# Tuning a minibinder against a GNAT acetyltransferase

Our target is a GNAT-family acetyltransferase from Bacteroidota. The site we are looking at spreads over short helical segments and the loops around them, mixing aromatic side chains with acidic and polar ones.

Here is the target: MNTREFNVQHTSETEWEEIIGLFDLAMQLDGKNGYKVWNYIDEDGLRNDIRSKKQYKIVQHGDIVCLFSIQYADPHIWKEREQGDALYLHRIVVNPKFKGQKHFEKVLRWAREHAQESGFKFIRMDTWADNDRIINYYKSFGFDFIGNHTTGSEAELPIQNRNLKVALLQLPLTAT

And here is our 64-residue starting binder: MDEIYRRLLDPDMDDLEFARLLNRYKEEAEERGEDANLPSIARYLIYHHYYGPRGSRYYYNFRF

Predicted complex (target, then binder):
Amino acid sequence: MNTREFNVQHTSETEWEEIIGLFDLAMQLDGKNGYKVWNYIDEDGLRNDIRSKKQYKIVQHGDIVCLFSIQYADPHIWKEREQGDALYLHRIVVNPKFKGQKHFEKVLRWAREHAQESGFKFIRMDTWADNDRIINYYKSFGFDFIGNHTTGSEAELPIQNRNLKVALLQLPLTAT
Amino acid sequence: MDEIYRRLLDPDMDDLEFARLLNRYKEEAEERGEDANLPSIARYLIYHHYYGPRGSRYYYNFRF
């Protein structure tokens, strides 16, 4: 069922300044409120995701209310579990002007539909291992906690993602 | 050689197309009872597609 209240769309390079501005603002506000934040934004990676149609926005009444990224593989984190059958959600950013409107529910609804249409068996994500609040929040949507993982020092990982402890979360998708 | 397997080695394939075709390959192999090495083959194809000589590079920089 399509909802008339919001649209999920690809982003484009012409929106770069607005997109990067939302990341900067969200990091600034989360840091001010005592939450863990990213150390910096990998602009090249973000541009590549925009170009490859993996960076999305949720639009309500002409405003970007939420940003998120997808990937179709994450073998450096998920190792042997990576079998090409999962949709990965990353970099979920809520526009601070529109906080408190449960935007993750919108992301997840879209992700379920996209994954089912594509034959995927899981939706996967990871988050800070010591943030029990966000882990429990995701579990309330049906995500299973798989375990903790400490990222390595591989050259493929950005420096800020090396030697981090993350919680692995997986949502199984059922055919019926 | 399996035609689907050859297509999965195409470094210019779109990432979503690749993922869908890999799932089809895995389903067909299971139906033929040829799934003993399927996890290793799938991982090889995934690494080849994303990190091979002409593969799409997967970089992730901000999680969550």
């Amino acid at each position: 069922m399509n909802t008339r209240e919001f649209n999920v769309q690809h982003t484009s390079e012409t929106e770069w300044e607005e997109i990067i501005g939302l990341f900067d603002l969200a990091m600034q506000l989360d840091g001010k409120n005592g939450y863990k934040v990213w150390n910096y934004i990998d602009e090249d990676g973000l541009r590549n995701d925009i170009r490859s149609k993996k960076q999305y926005k949720i639009v309500q009444h002409g405003d970007i209310v939420c940003l998120f990224s997808i990937q179709y593989a994450d073998p450096h984190i998920w190792k042997e579990r990576e079998q090409g059958d999962a949709l990965y959600l990353h970099r979920i950013v809520v526009n601070p002007k529109f906080k408190g409107q449960k935007h993750f529910e919108k992301v997840l609804r879209w992700a379920r539909e996209h994954a089912q249409e594509s034959g995927f068996k899981f939706i996967r994500m990871d988050t800070w291992a010591d943030n029990d609040r966000i882990i429990n929040y995701y579990k309330s949507f049906g995500f299973d906690f798989i375990g903790n993982h400490t990222t390595g020092s591989e050259a493929e990982l950005p420096i800020q993602n090396r030697n981090l402890k993350v919680a692995l979360l997986q949502l199984p998708l059922t055919a019926t | 050689m399996d035609e689907i397997y050859r297509r999965l080695l195409d470094p210019d394939m779109d990432d979503l197309e690749f993922a869908r075709l890999l799932n089809r390959y895995k389903e067909e192999a299971e139906e033929r009872g040829e799934d003993a090495n399927l996890p290793s083959i799938a991982r090889y194809l995934i690494y080849h597609h994303y990190y091979g000589p002409r593969g799409s590079r997967y970089y992730y920089n901000f999680r969550f």

The binder faces the site with its second helix, its third helix and a C-terminal tail. Every structure and outcome here is an in silico prediction, with nothing measured at the bench. We compare each mutant with the parent, meaning the best design so far.

## 1. I46N

For this binder, I46N is predicted to hinder binding severely. Ile46, on the binder's third helix, lies against target Glu82 and Gln83. With asparagine there, the model cannot place the binder with confidence. Even polar residues like these two have greasy stretches of side chain, and a short amide probably covers them poorly. We keep the parent.

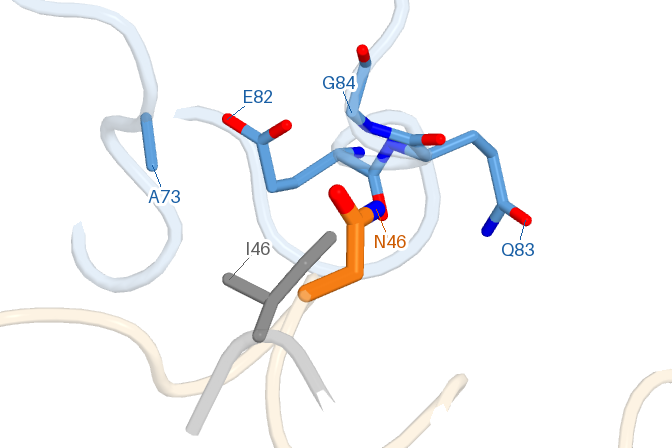
I46N overlaid on the parent's pose near target Glu82 and Gln83, with the old side chain gray, the new one orange and target residues blue. Only one of the repeated predictions is pictured each time, with dashes for its possible hydrogen bonds; the discussion ignores those that don't recur across predictions.

## 2. F62M

The F62M mutant is expected to bind about as well as the parent. Phe62, in the binder's tail, only grazes the target. The more flexible methionine settles against target Gln71, Asp74 and His90, and its backbone hydrogen-bonds to that histidine. These added contacts bring no evident benefit, so the parent stays.

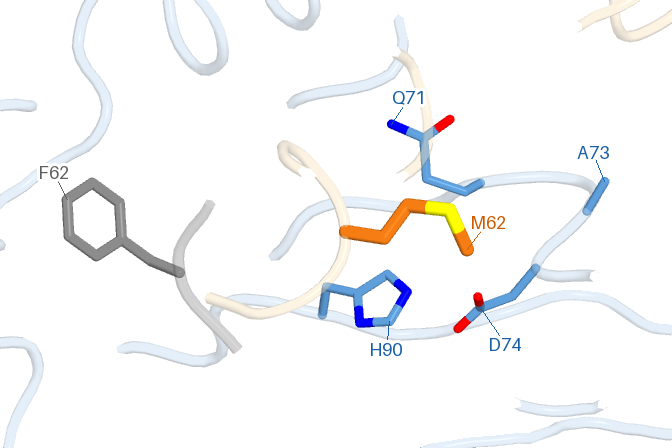
F62M near target Gln71, Asp74 and His90, with the old binder overlaid on the new pose.

## 3. L16E, Y51F and N61F

Take L16E, Y51F and N61F together, and the predicted consequence for complex formation is a loss. In the parent, binder Leu16 nestles against target Tyr72, His114 and Phe120. Binder Tyr51 rests on target Pro75 and hydrogen-bonds to His76, while binder Asn61 makes only glancing contact.

The mutant yields no reliable pose. A charge among aromatic rings is a plausible cause, as is the missing tyrosine hydroxyl, but we cannot separate the three mutations. None is kept.

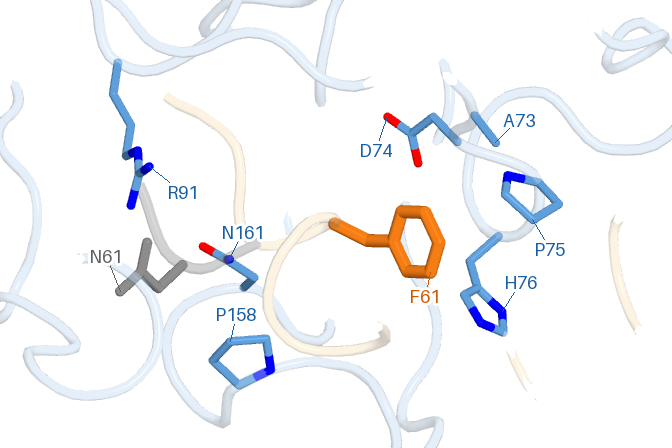
N61F overlaid on the parent's pose near target His76, Arg91 and Asn161.

## 4. L22P, A42G and R43Y

Combining L22P, A42G and R43Y is predicted to hinder binding badly. All three original residues merely skim the target's loop around Gln83, yet the mutant's placement becomes uncertain. The trouble may lie within the binder: proline interrupts a helix's hydrogen bonding and glycine loosens its backbone, and here they land in the second and third helices. We discard the set without knowing which matters most.

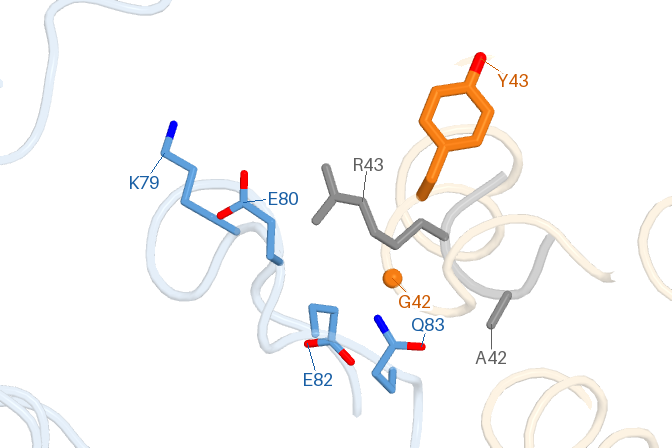
R43Y and A42G overlaid on the parent's pose near target Glu80, Glu82 and Gln83.

## 5. A42V, N61P and R63F

The mutant with A42V, N61P and R63F should match the parent in predicted binding. Binder Val42 now reaches target Gln83, and binder Pro61 meets target Ile77 and Asp126. At binder position 63, arginine's salt bridges to target Asp74 and Asp126 give way to phenylalanine packing around target Trp128 and Val166. The pose shifts, and gains and losses may simply cancel. The parent is unchanged.

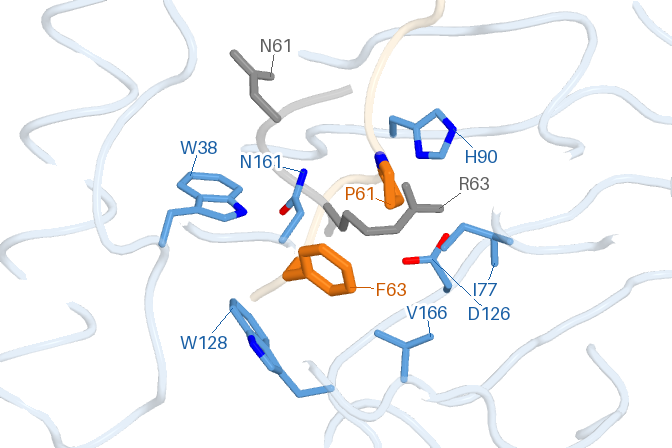
R63F and N61P near target Ile77, Asp126, Trp128 and Val166.

## 6. Y47F and F62Y

For Y47F with F62Y, the computed effect on complex formation is no real difference. On the binder's third helix, Phe47 sits on target Pro75 just as tyrosine does, suggesting that the hydroxyl is dispensable. In the tail, Tyr62 engages target His90 much as methionine did, again with no overall gain. Neither mutation goes forward.

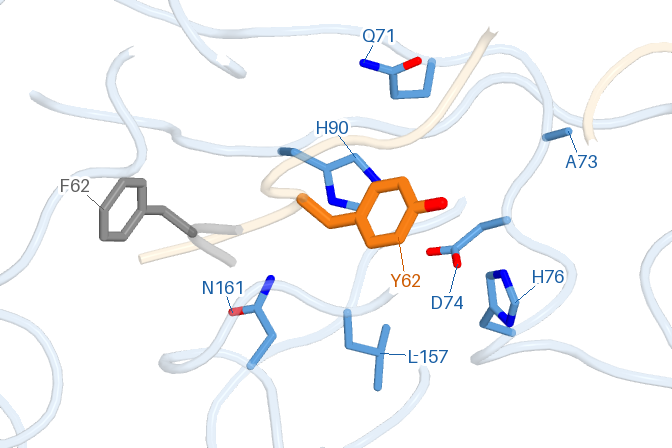
F62Y near target Asp74 and His90, with the old binder overlaid on the new pose.

## 7. N23R, P39D and R43Q

For this binder, N23R, P39D and R43Q together are predicted to be binding-neutral. Binder Asn23 and Arg43 hardly engage the target. Their replacements both find its backbone: Arg23 hydrogen-bonds at target Ser118 and Gly119, and Gln43 at target Lys79 and Glu82. Binder Asp39 stays as peripheral as the proline. New hydrogen bonds must pay for displacing water, which may explain the flat result. We stay with the parent.

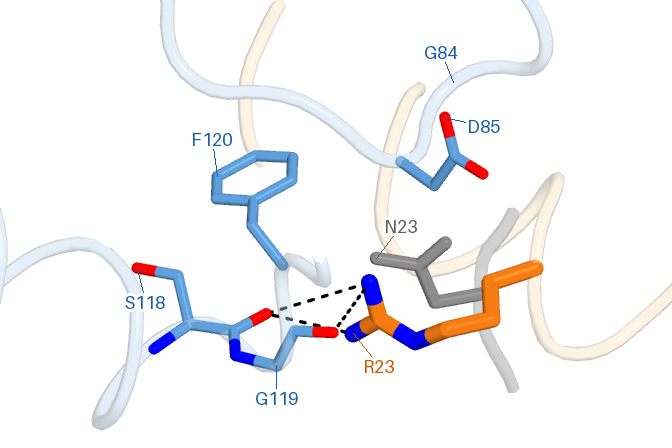
N23R near target Ser118, Gly119 and Phe120.

## 8. N23I

The N23I mutant is predicted to bind far more tightly than the parent. Where asparagine only brushes the surface, isoleucine lies snugly on target Gly119 and Phe120. Glycine leaves the backbone exposed and phenylalanine offers a nonpolar face, so a branched hydrocarbon seems a natural fit. It also extends the nonpolar stripe formed by Leu16 and Ala19 along the binder's second helix.

Farther away, binder Phe62 picks up target Leu164 and Val166. This mutant becomes the parent.

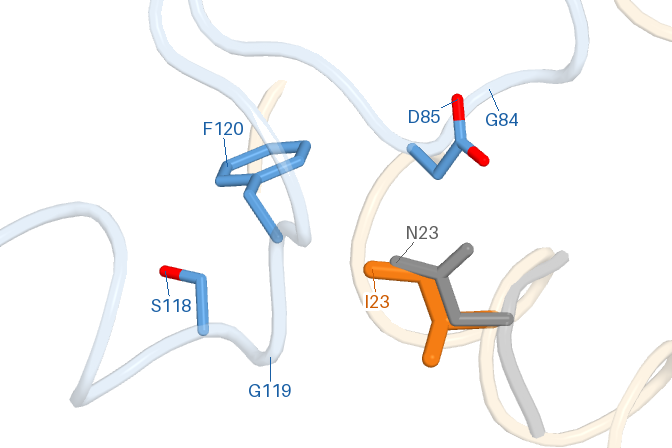
N23I near target Gly119 and Phe120.

## 9. R43Y and F64L

With R43Y and F64L, the modelled consequence for complex formation is a loss. Binder Arg43 hydrogen-bonds to the backbone of target Glu80, whereas tyrosine leans on target Pro75. At the binder's tip, Phe64 rests against target Trp38, which the smaller leucine hardly reaches. The pose shifts and other tail contacts disappear. Either mutation could be responsible, and we keep neither.

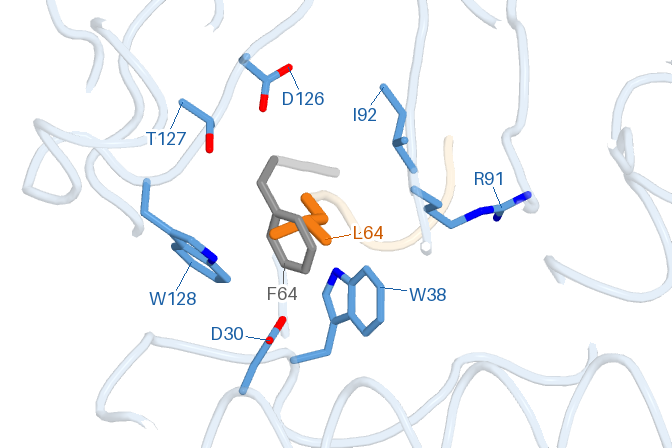
F64L near target Trp38, Arg91 and Trp128.

## 10. Y59F and N61D

The pair Y59F and N61D is predicted to be binding-neutral. Binder Phe59 keeps tyrosine's contact with target Pro158 and adds His76, Glu156 and Leu157. Binder Asp61 loses asparagine's backbone hydrogen bond to target His90 and forms a salt bridge with target Arg91, but also approaches target Asp42. Attraction and repulsion may offset each other. The parent stands.

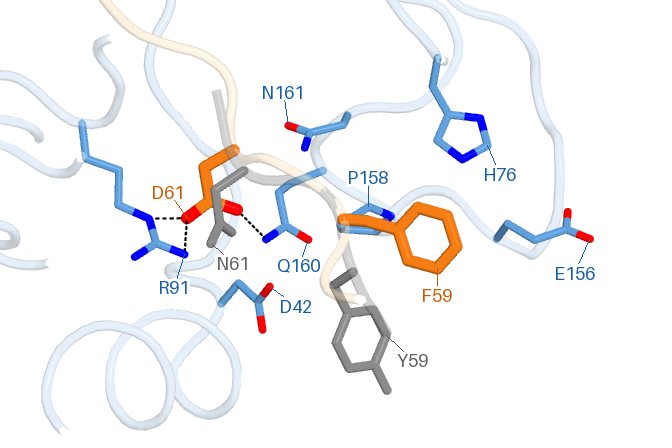
Y59F and N61D near target Asp42, Arg91 and Pro158.

## 11. A19Y and Y59R

The mutant carrying A19Y and Y59R is expected to bind far less tightly than the parent. Binder Ala19 tucks against target Tyr72 and Phe120, and binder Tyr59 covers target Pro158. With both replaced, no dependable pose emerges. Crowding at position 19 is a reasonable suspicion, though this pair alone cannot establish it. Both are dropped.

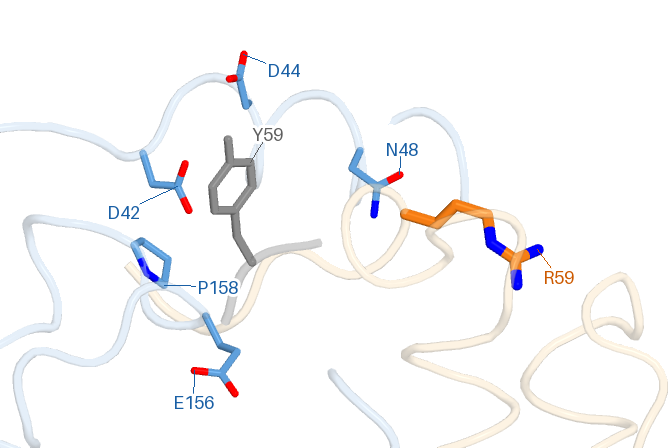
Y59R overlaid on the parent's pose near target Asp44, Glu156 and Pro158.

## 12. P39S

For P39S, the predicted effect on complex formation is a loss. In this parent, Pro39, early in the binder's third helix, presses against target Gln83. Serine hydrogen-bonds to that glutamine instead, and binder Phe62 loses its hold on target Asp126, Leu164 and Val166.

The proline's packing may be worth more than the hydrogen bond. Aspartate was tolerated here in mutant 7, but with other mutations and in a parent where the proline made little contact. Proline stays.

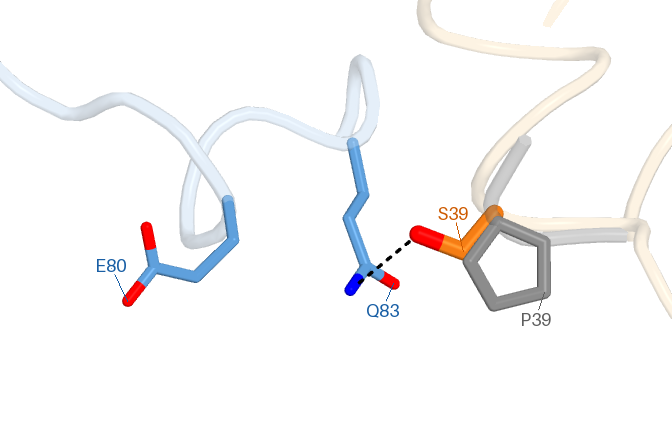
P39S near target Glu80 and Gln83.

## 13. I46W

For this binder, I46W is predicted to hinder binding greatly. Isoleucine contacts target Glu82 and Gln83, and tryptophan spreads farther, onto Tyr72, Ala73 and Gly84. But the pose shifts, and the binder's tail loses contacts with target Asp126, Pro158 and Asn161. Taken with the asparagine result, this suggests a position suited to a nonpolar side chain of moderate size. We keep isoleucine.

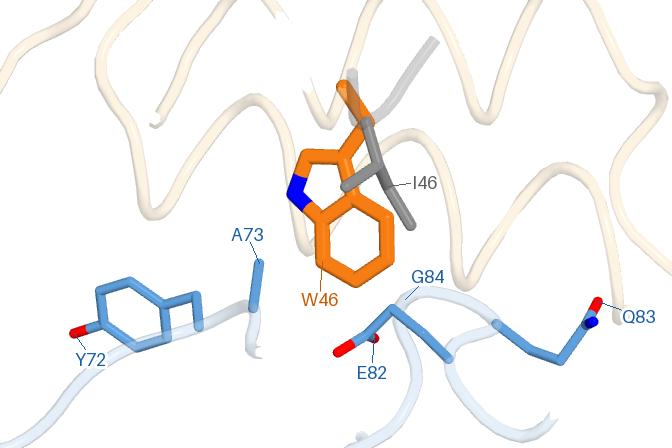
I46W near target Tyr72, Ala73, Glu82 and Gln83.

## 14. I23R, R43S and Y59F

The mutant with I23R, R43S and Y59F is predicted to bind less tightly than the parent. Binder Arg23 hydrogen-bonds to the target backbone at Ser118 and Gly119 but gives up isoleucine's contact with Phe120. Binder Ser43 trades the Glu80 backbone for target Gln83, and binder Phe59 drifts from target Pro158. Given mutant 8, losing the isoleucine is the likeliest cause, although it is not isolated here. The parent remains.

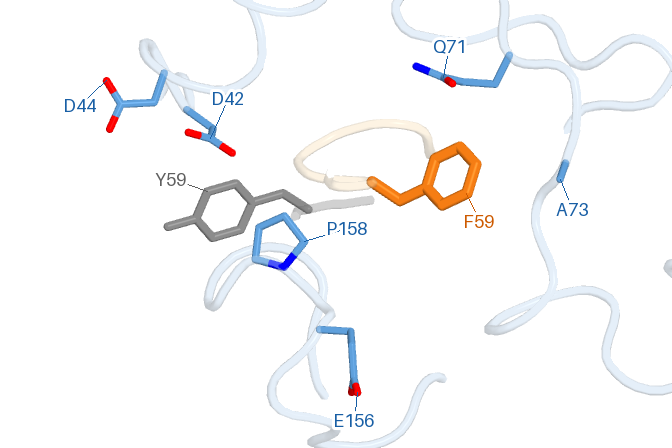
Y59F near target Gln71, Glu156 and Pro158.

## 15. A19Y

Now A19Y on its own, and its computed consequence for complex formation: a large loss. Tyrosine keeps alanine's partners, target Tyr72 and Phe120, and adds Ala73 and Gly84, while binder Ile46 loses target Glu82. The ring probably wedges into a space that suits a methyl group. This mutation could by itself account for the outcome of mutant 11. Alanine stays.

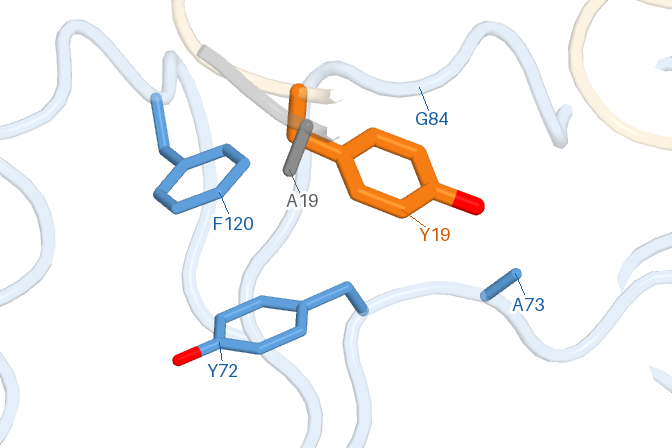
A19Y near target Tyr72, Ala73, Gly84 and Phe120.

## 16. Y47L

Y47L is predicted to be binding-neutral. In this parent, binder Tyr47 lies against target His76, and leucine contacts neighboring Pro75 instead. Some tail contacts vanish at no apparent cost. With phenylalanine also tolerated earlier, this position seems content with various sizeable hydrophobic side chains. We retain the parent.

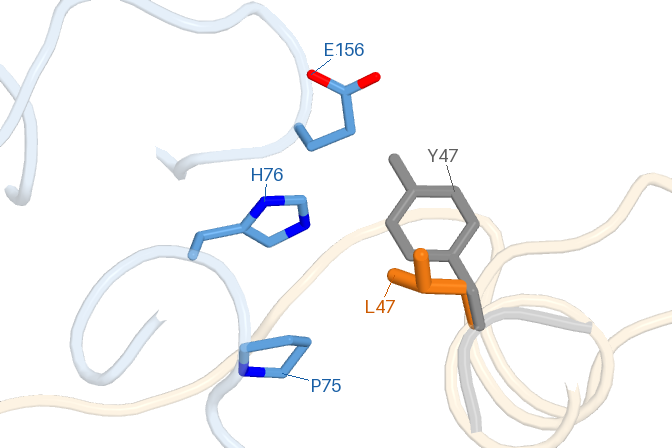
Y47L near target Pro75 and His76.

## 17. A42V and R43Q

The mutant with A42V and R43Q is expected to bind more tightly than the parent. Valine reaches target Gln83, which alanine scarcely does, although binder Ile46 lets go of it. Glutamine replaces arginine's hydrogen bond to the target's Glu80 backbone with bonds to the backbone of Lys79 and Glu82.

Packing and hydrogen bonding may together secure this loop. Each mutation appeared earlier in a neutral combination, so we cannot credit either alone. Both enter the new parent.

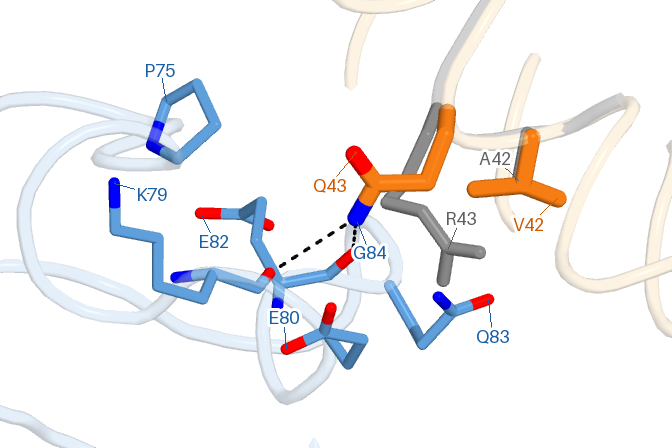
R43Q and A42V near target Lys79, Glu82 and Gln83.

## 18. E30K, F62L and R63K

For E30K, F62L and R63K together, the predicted consequence for complex formation is a gain. Binder Glu30 has no stable partner, and lysine there approaches target Lys121, normally an unfavorable pairing. In the tail, Phe62 contacts target Asn161 and Arg63 contacts target Trp38 and Arg91, whereas their replacements only skim target Ala155. The pose shifts, and binder Ser56 gains a hydrogen bond to target Lys54. These contacts do not readily explain the gain. All three mutations are carried forward.

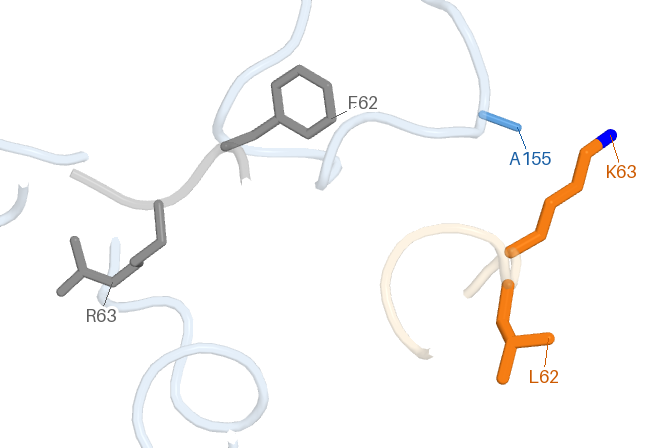
R63K and F62L near target Ala155, with the old binder overlaid on the new pose.

## What this target wants

Our best design carries N23I, E30K, A42V, R43Q, F62L and R63K. It has a confidently modelled interface and is predicted to bind far better than the starting binder.

Here is its sequence: MDEIYRRLLDPDMDDLEFARLLIRYKEEAKERGEDANLPSIVQYLIYHHYYGPRGSRYYYNLKF

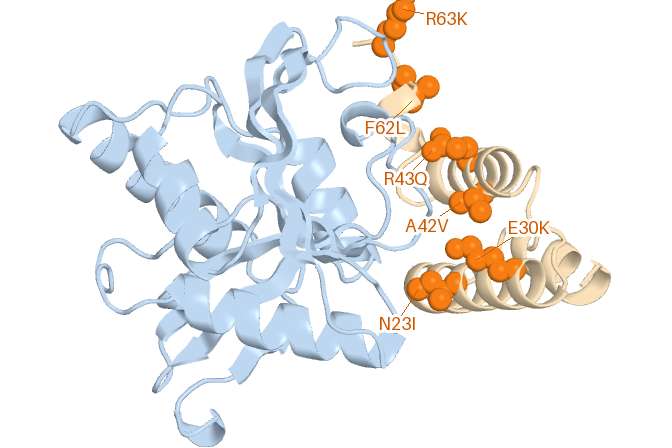
The whole final complex, with the target pale blue, the binder pale orange and side chains that differ from the start as orange spheres.

On the binder's second helix, the predictions favor a nonpolar stripe facing target Tyr72, His114, Gly119 and Phe120: leucine at 16, a small alanine at 19 and, most clearly, isoleucine at 23. Around it, binder Asp15, Arg20 and Lys26 pair with target Lys54, Ser118 and Asp85, respectively, though we never vary them.

On the third helix, they favor proline at 39, a medium-sized hydrophobe at 46, and Val42 together with Gln43 against the target loop from Lys79 to Gln83. Position 47 accepts aromatic or aliphatic side chains near target Pro75, beside binder Tyr50 and Tyr51, which cover target Ala73, Pro75 and His76. The tail's contacts keep rearranging and offer no firm rule.

The predictions argue against bulky rings at 19 or 46 and a small polar residue at 46. More tentatively, they discourage a charge at 16 and helix breakers at 22 or 42. Throughout, a side chain's fit appears to matter more than how many target residues it touches.